The target was a WYL domain-containing protein from Gammaproteobacteria.

Target sequence: MVRALRQQQRLEVDYLGVTNPSREGRVIVPTRFVKTAQRWHLRAWCEQSQGYRDFVLSRFRGEPDLLGRPLTPLPEDIAWHTHITLCIRPDPRLSPAQQAALAADYGMANGELLLPSRAALANYLLLDMHIHTKMLDGNPAAQQLILANIDEVKPWLFGG

Starting minibinder: MEVIEIDIEEIIKLLEKKPNSSSENLRSDLEDFFKEYFGISEDDKQFLRIIIRFFLYFLKKNNR

Structure prediction before any mutation:
């Protein structure tokens, strides 16, 4: 029984997406579970999109249908195995005293915090730190921190 | 930030090392497994139920 799960399995699933509520079955190959601060996800190869996607566990409907093993090896999960560094700084619009306090709170060397992350998880880290990547003119008192190397990180934030 | 990563292949490897579990008791064994090996807390009970249901479906389908 457990041996039957040892190999990758293609599943036909019903998934209710928030932004695109499709009722068509999806064929996915699960690889891992990921918990972020927000919720649990199933990271899986999605045959329709030909890419790895994170699916919110609570949005699956019904029972999956097992379709057997993939006929060819799955592509490498590049975003999962790529490591990047998030360069985090206090928002420069804050007062110097506020910036210094934040730097001390986060132990910033030379005014910045360097966070290694899987590329696949970078957006969750930024959300957890309340760092806005699409709206640079947000309230500095509410945001407090910025991503200083957004050009390097941004390709991983929108998916492939 | 706390991120928990659970590779499905690692779960399978660990489950292969347990005594021969019947499919009738697999839910309890999976609950104990996740609590014992991955440190999932009581606060994560709803997640535990979802993961367990997912694996029970996998195992029942493959057993037939």
């Amino acid at each position: 029984m457990v041996r039957a799960l040892r190999q990758q399995q293609r599943l036909e699933v019903d998934y209710l997406g928030v932004t695109n509520p499709s009722r068509e079955g999806r064929v996915i190959v699960p690889t891992r579970f990921v918990k972020t601060a927000q919720r649990w996800h199933l990271r899986a190869w999605c045959e329709q999109s030909q890419g790895y996607r994170d699916f919110v566990l609570s949005r699956f409907r019904g029972e999956p249908d097992l379709l057997g093993r993939p006929l060819t090896p799955l592509p490498e999960d590049i975003a999962w195995h790529t490591h990047i560094t998030l360069c985090i700084r206090p928002d420069p619009r804050l007062s110097p005293a506020q910036q210094a306090a934040l730097a001390a709170d986060y132990g910033m060397a030379n005014g910045e915090l360097l966070l290694p992350s899987r590329a696949a998880l970078a957006n969750y880290l930024l959300l957890d730190m309340h760092i806005h990547t699409k709206m640079l003119d947000g309230n500095p008192a509410a945001q407090q921190l910025i991503l200083a190397n957004i050009d390097e990180v941004k390709p991983w934030l929108f998916g492939g | 930030m706390e991120v928990i990563e659970i590779d499905i292949e690692e779960i399978i490897k660990l489950l292969e090392k347990k005594p021969n579990s019947s499919s009738e008791n697999l839910r309890s064994d999976l609950e104990d497994f996740f609590k014992e090996y991955f440190g999932i807390s009581e606060d994560d009970k709803q997640f535990l139920r979802i993961i367990i249901r997912f694996f029970l479906y996998f195992l029942k389908k493959n057993n037939r």

All structures and effects on binding described here were computed, and none was tested in the lab.

## Candidate 1: Met1Ile

Following Met1Ile, the target was predicted to be bound worse than by the incumbent, the best design so far. The binder's N-terminal methionine had rested against Tyr124, Leu125 and Asp128 on a target helix. The variant could not be placed reliably, but a shorter, branched side chain may have struggled to reach that surface.

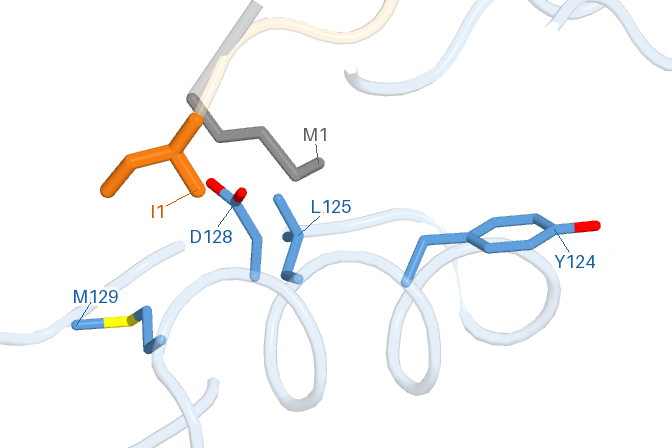
Met1Ile beside target Tyr124, Leu125 and Asp128, with the old side chain gray, the new one orange and target residues blue. The close-ups each come from a single predicted structure, whose polar contacts are dashed; some don't hold up in repeat predictions, and the text doesn't count them.

## Candidate 2: Phe58Asp

The Phe58Asp mutant showed diminished predicted binding. Phe58, in the binder's third helix, had lain against target Gln9 and Leu11. No dependable complex emerged, plausibly because a small, charged carboxylate is a poor replacement for a ring covering a leucine.

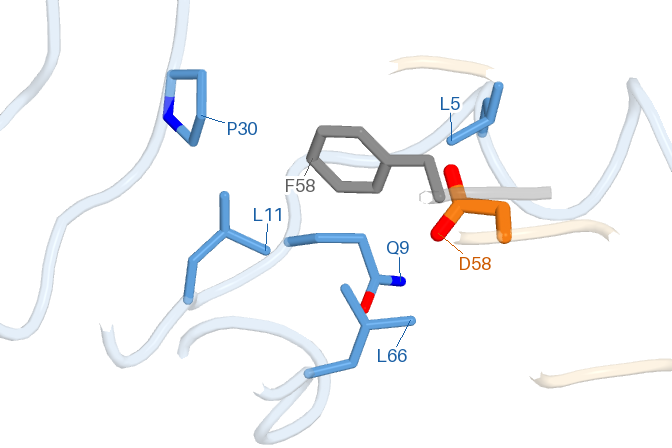
Phe58Asp, overlaid on the earlier pose, near target Gln9, Leu11 and Leu66.

## Candidate 3: Glu5Lys

Glu5Lys was modeled next, and it appeared to impair binding severely. On the binder's strand, Glu5 had touched target Trp80 and formed a salt bridge with target Arg118. The variant's pose was uncertain, though a positive charge facing that arginine was the likely problem.

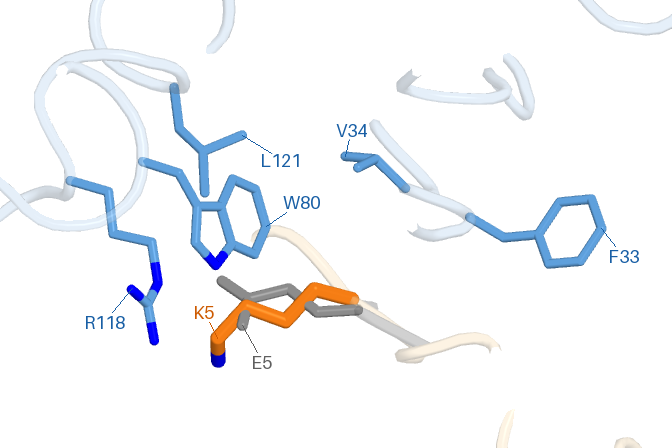
Glu5Lys with target Trp80, Arg118 and Leu121.

## Candidate 4: Glu9Trp

With Glu9Trp, the complex was expected to form less readily. Glu9, in the binder's first helix, had made no consistent target contact, whereas tryptophan reached target Arg3 and Gln7. Some contacts appeared elsewhere, but the salt bridges from binder Asp7 and Asp44 to target Arg32 and Lys35 disappeared. Accommodating the large ring may have shifted the binder.

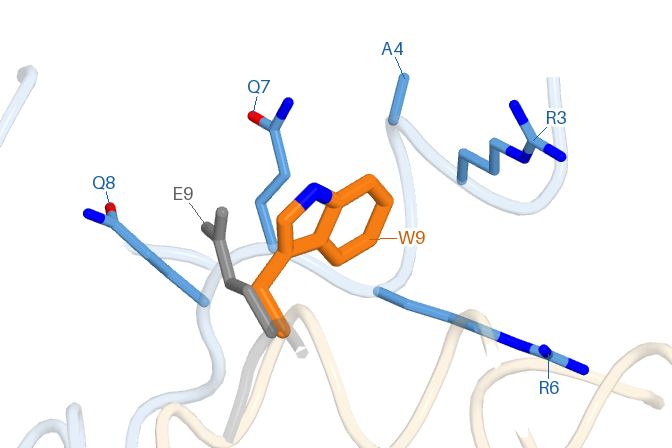
Glu9Trp near target Arg3, Ala4 and Gln7.

## Candidate 5: Asp7Phe

After Asp7Phe, predicted binding was far weaker than the incumbent's. Asp7, on the binder's strand, had paired with target Arg32. Phenylalanine cannot make that salt bridge, which may explain why the variant found no convincing position on the target.

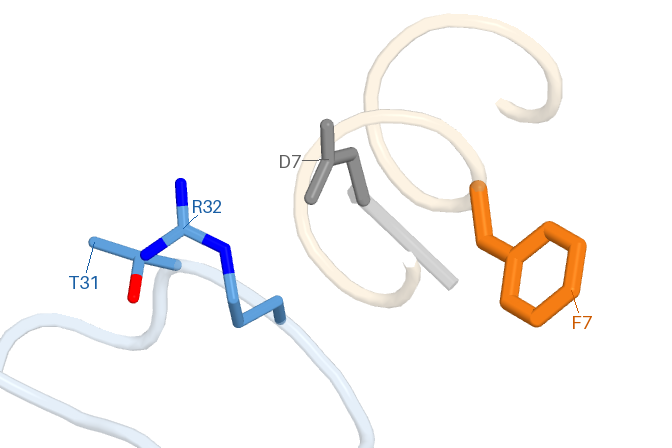
Asp7Phe, superimposed on the earlier pose, beside target Thr31 and Arg32.

## Candidate 6: Glu2Arg

In the Glu2Arg mutant, modeled binding was preserved. Both residues, in the binder's N-terminal loop, only grazed target Lys35 and Ala37, so charge probably mattered little there. With no clear gain, the incumbent stayed.

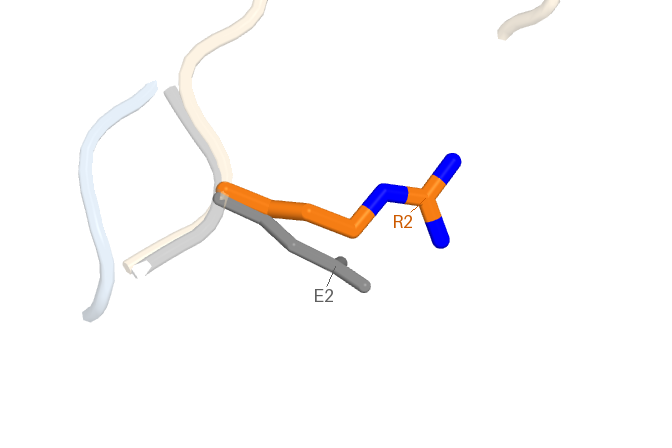
Glu2Arg, with no target residue near enough to be drawn.

## Candidate 7: Ile6Val + Phe47His

Modeling Ile6Val + Phe47His suggested impaired binding. Binder Ile6 had made a backbone hydrogen bond with target Phe33 and leaned on Trp40, while Phe47, in the third helix, had contacted target Trp40 and Leu57. Both substitutions reduced the nonpolar surface offered to Trp40, but the pose was unreliable and the pair did not separate their effects.

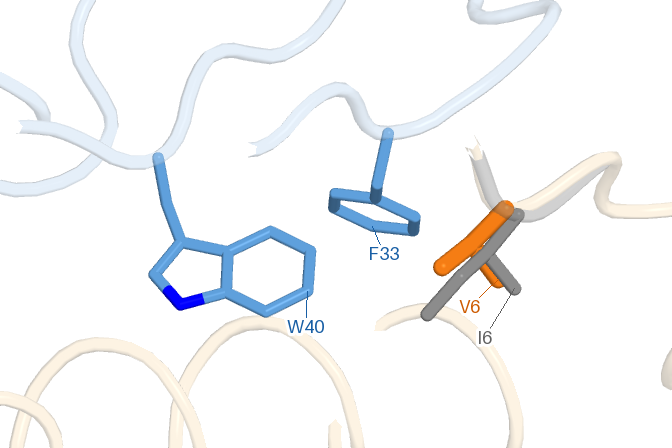
Ile6Val next to target Phe33 and Trp40.

## Candidate 8: Glu5Tyr

When the binder underwent Glu5Tyr, the complex was predicted to form about as readily, and the incumbent remained. Tyrosine traded the salt bridge for a hydrogen bond to target Arg118, kept Trp80, and also lay against Val34 and Leu121. The negative charge therefore looked dispensable, which pointed to repulsion as lysine's problem.

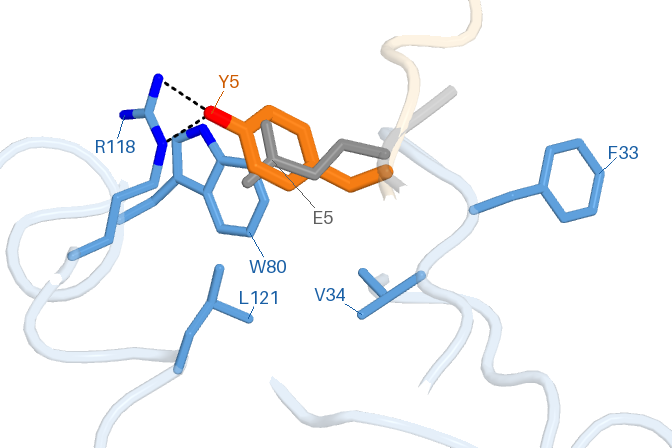
Glu5Tyr among target Val34, Trp80, Arg118 and Leu121.

## Candidate 9: Phe47Met

Following Phe47Met, the target was expected to be bound less well. The ring that had met target Trp40 and Leu57 became a flexible chain, and no trustworthy pose resulted. Methionine is also nonpolar, so phenylalanine's broad, rigid shape may have mattered.

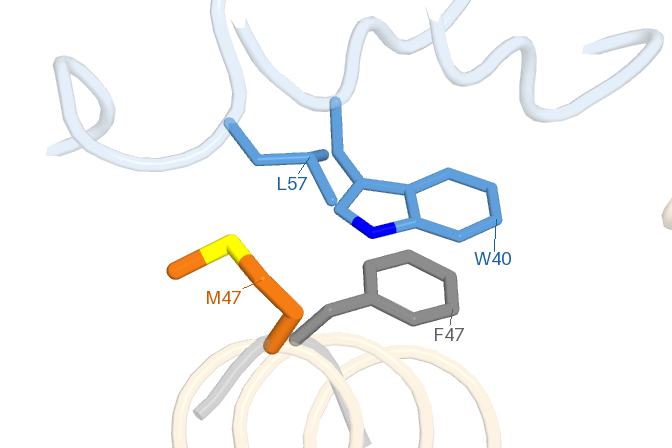
Phe47Met, laid over the earlier pose, by target Trp40 and Leu57.

## Candidate 10: Phe54Gln + Asn62Ser

The Phe54Gln + Asn62Ser mutant had sharply diminished predicted binding and no well-defined pose. In the binder's third helix, Phe54 had nestled against target Leu11, Leu42 and Pro64, whereas Asn62 had only brushed the target. A polar amide in that greasy patch was the likelier cause, although neither substitution was tried alone.

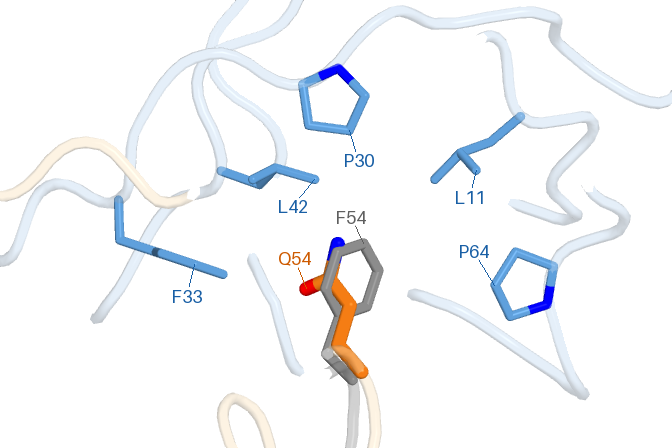
Phe54Gln, placed on the earlier pose, with target Leu11, Leu42 and Pro64.

## Candidate 11: Ile51Ala

Ile51Ala, when modeled, appeared to enhance binding, and this candidate became the incumbent. Alanine, in the binder's third helix, still touched target Phe33 as isoleucine had. Binder Ile11 and Phe47 now reached that ring too, and binder Asp44 gained a hydrogen bond to target Trp40. The smaller side chain may have let its neighbors settle closer.

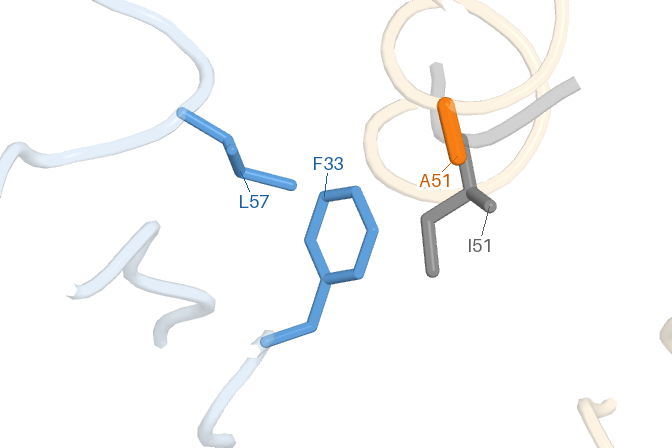
Ile51Ala near target Phe33 and Leu57.

## Candidate 12: Ile6Val

With Ile6Val alone added to the new incumbent, the complex was expected to form less readily. Valine kept both the backbone hydrogen bond to target Phe33 and the contact with Trp40, but binder Ile11 lost touch with Phe33. Removing one methyl group may have loosened the packing around that ring.

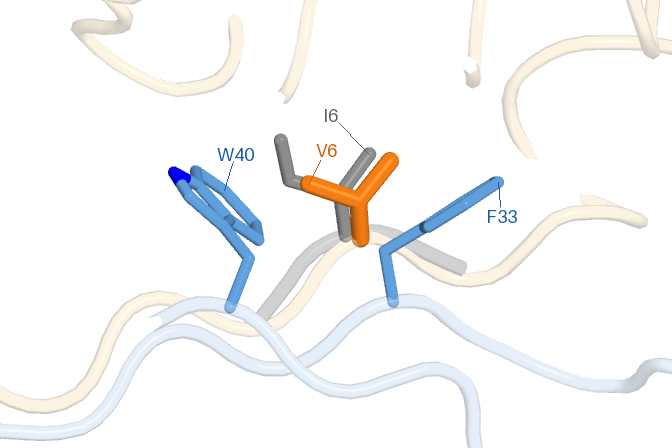
Ile6Val with target Phe33 and Trp40.

## Candidate 13: Glu16Tyr + Ile50Phe

Following Glu16Tyr + Ile50Phe, the target was predicted to be bound far better, and both substitutions were carried forward. Binder Ile50, in the third helix, had contacted only target Leu57, while phenylalanine also reached Phe33, Leu42 and Phe60. Binder Glu16, in the first helix, had touched target Val2 and formed a salt bridge with Arg6, but tyrosine made no lasting contact. Better filling of a hydrophobic pocket was the more plausible explanation, though no variant isolated it.

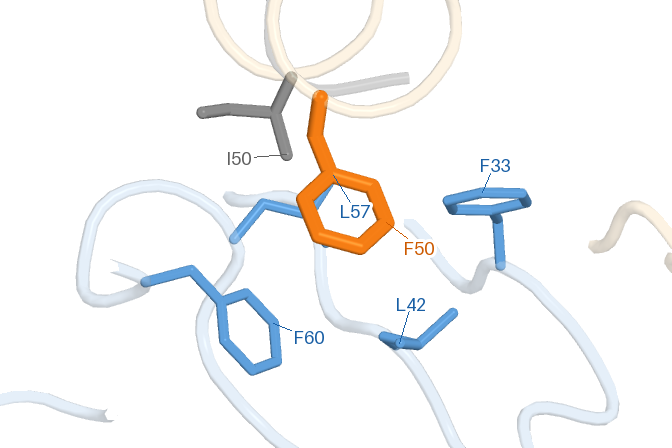
Ile50Phe among target Phe33, Leu42, Leu57 and Phe60.

## Candidate 14: Glu5Val

The Glu5Val mutant roughly preserved predicted binding and was not kept. Valine retained target Trp80 but lost all contact with Arg118. As with tyrosine, an uncharged residue seemed sufficient, perhaps helped here by valine's preference for strands.

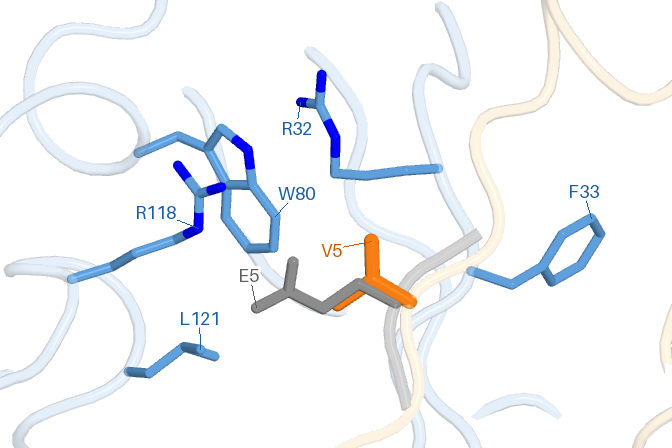
Glu5Val near target Trp80 and Arg118.

## Candidate 15: Tyr57Lys

In the model, Tyr57Lys appeared to enhance binding, making it the new incumbent. Tyr57, in the binder's third helix, had hydrogen-bonded to target Glu63. Lysine formed salt bridges with target Glu63 and Asp65, hydrogen-bonded to the Pro64 backbone and lay against Leu66. Binder Phe54 and Lys61 also gained contacts with Leu66. The charge suited this acidic stretch, but a slimmer side chain allowing closer packing could equally have explained the gain.

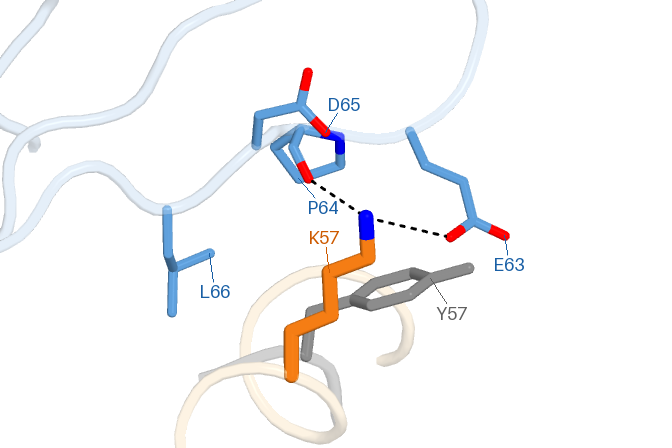
Tyr57Lys along target Glu63, Pro64, Asp65 and Leu66.

## Candidate 16: Asp44Ala

After Asp44Ala, the complex was predicted to form about as readily, so the incumbent stood. From a binder loop, Asp44 had made a salt bridge with target Lys35 and a hydrogen bond with Trp40, while alanine merely skimmed Trp40. Those polar bonds may have done little more than repay the cost of shedding water.

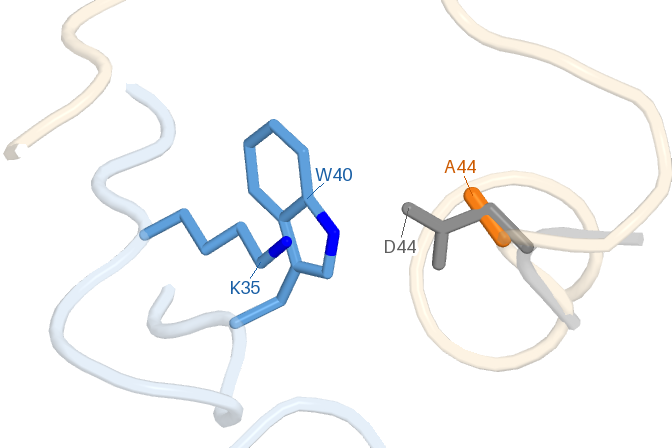
Asp44Ala beside target Lys35 and Trp40.

## Candidate 17: Lys57Leu

Following Lys57Leu, the target was expected to be bound about as well as by the incumbent, which kept its lysine. Leucine gave up the salt bridges but sat against target Pro64 and Leu66, while binder Arg53 picked up a salt bridge to target Glu63. Charge at position 57 thus seemed optional, with packing or the neighboring arginine perhaps compensating.

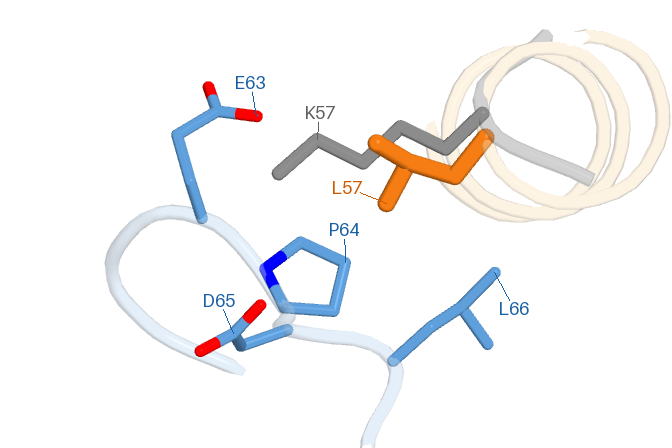
Lys57Leu with target Glu63, Pro64, Asp65 and Leu66.

## Candidate 18: Glu9Gln

In the Glu9Gln mutant, predicted binding was essentially preserved, and the incumbent was retained. Binder Glu9 had by then come to rest on target Ala4, whereas glutamine hydrogen-bonded to the backbone of target Gln7. A similarly sized residue apparently fitted where tryptophan had been disruptive.

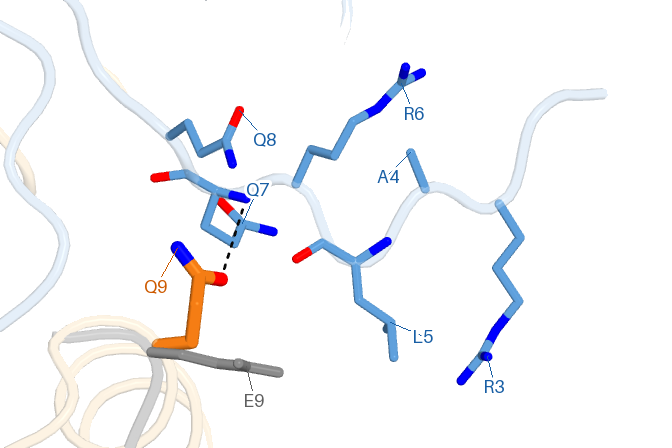
Glu9Gln near target Ala4 and Gln7.

## What the predictions favored

The best design was candidate 15, carrying Glu16Tyr + Ile50Phe + Ile51Ala + Tyr57Lys. It had a confidently modeled interface and far better predicted binding than the starting design.

Final sequence: MEVIEIDIEEIIKLLYKKPNSSSENLRSDLEDFFKEYFGISEDDKQFLRFAIRFFLKFLKKNNR

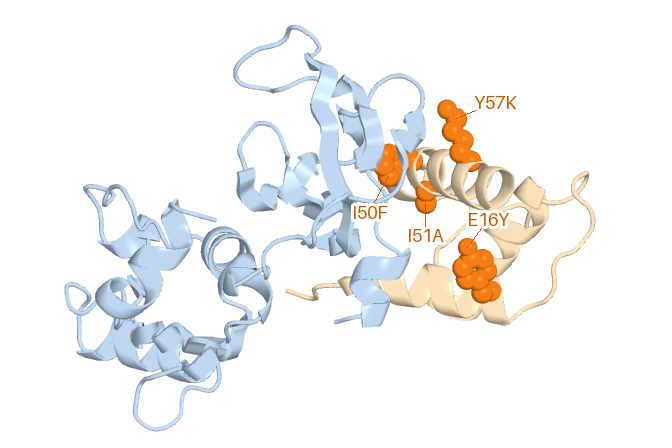
The final complex, with the target pale blue, the binder pale orange and side chains that differ from the start as orange spheres.

The predictions favored a binder that paired its backbone with the target's strand, through binder Ile4, Ile6 and Ile8 to target Lys35, Phe33 and Thr31, and covered the adjoining hydrophobic surface with a helix. That helix did best with phenylalanines at 47, 50, 54 and 58 and a small residue at 51, although the evidence for 50 and 54 came from paired substitutions. Methionine was preferred to isoleucine at binder position 1, isoleucine to valine at 6, and aspartate to phenylalanine at 7, opposite target Arg32. Lysine or leucine suited position 57, near target Leu66.

Salt bridges from binder positions 5, 44 and 57 were each replaceable, and position 2 accepted either charge. The models argued against a positive charge facing target Arg118, a bulky ring at binder position 9, and polar replacements for the phenylalanines covering the target's hydrophobic face.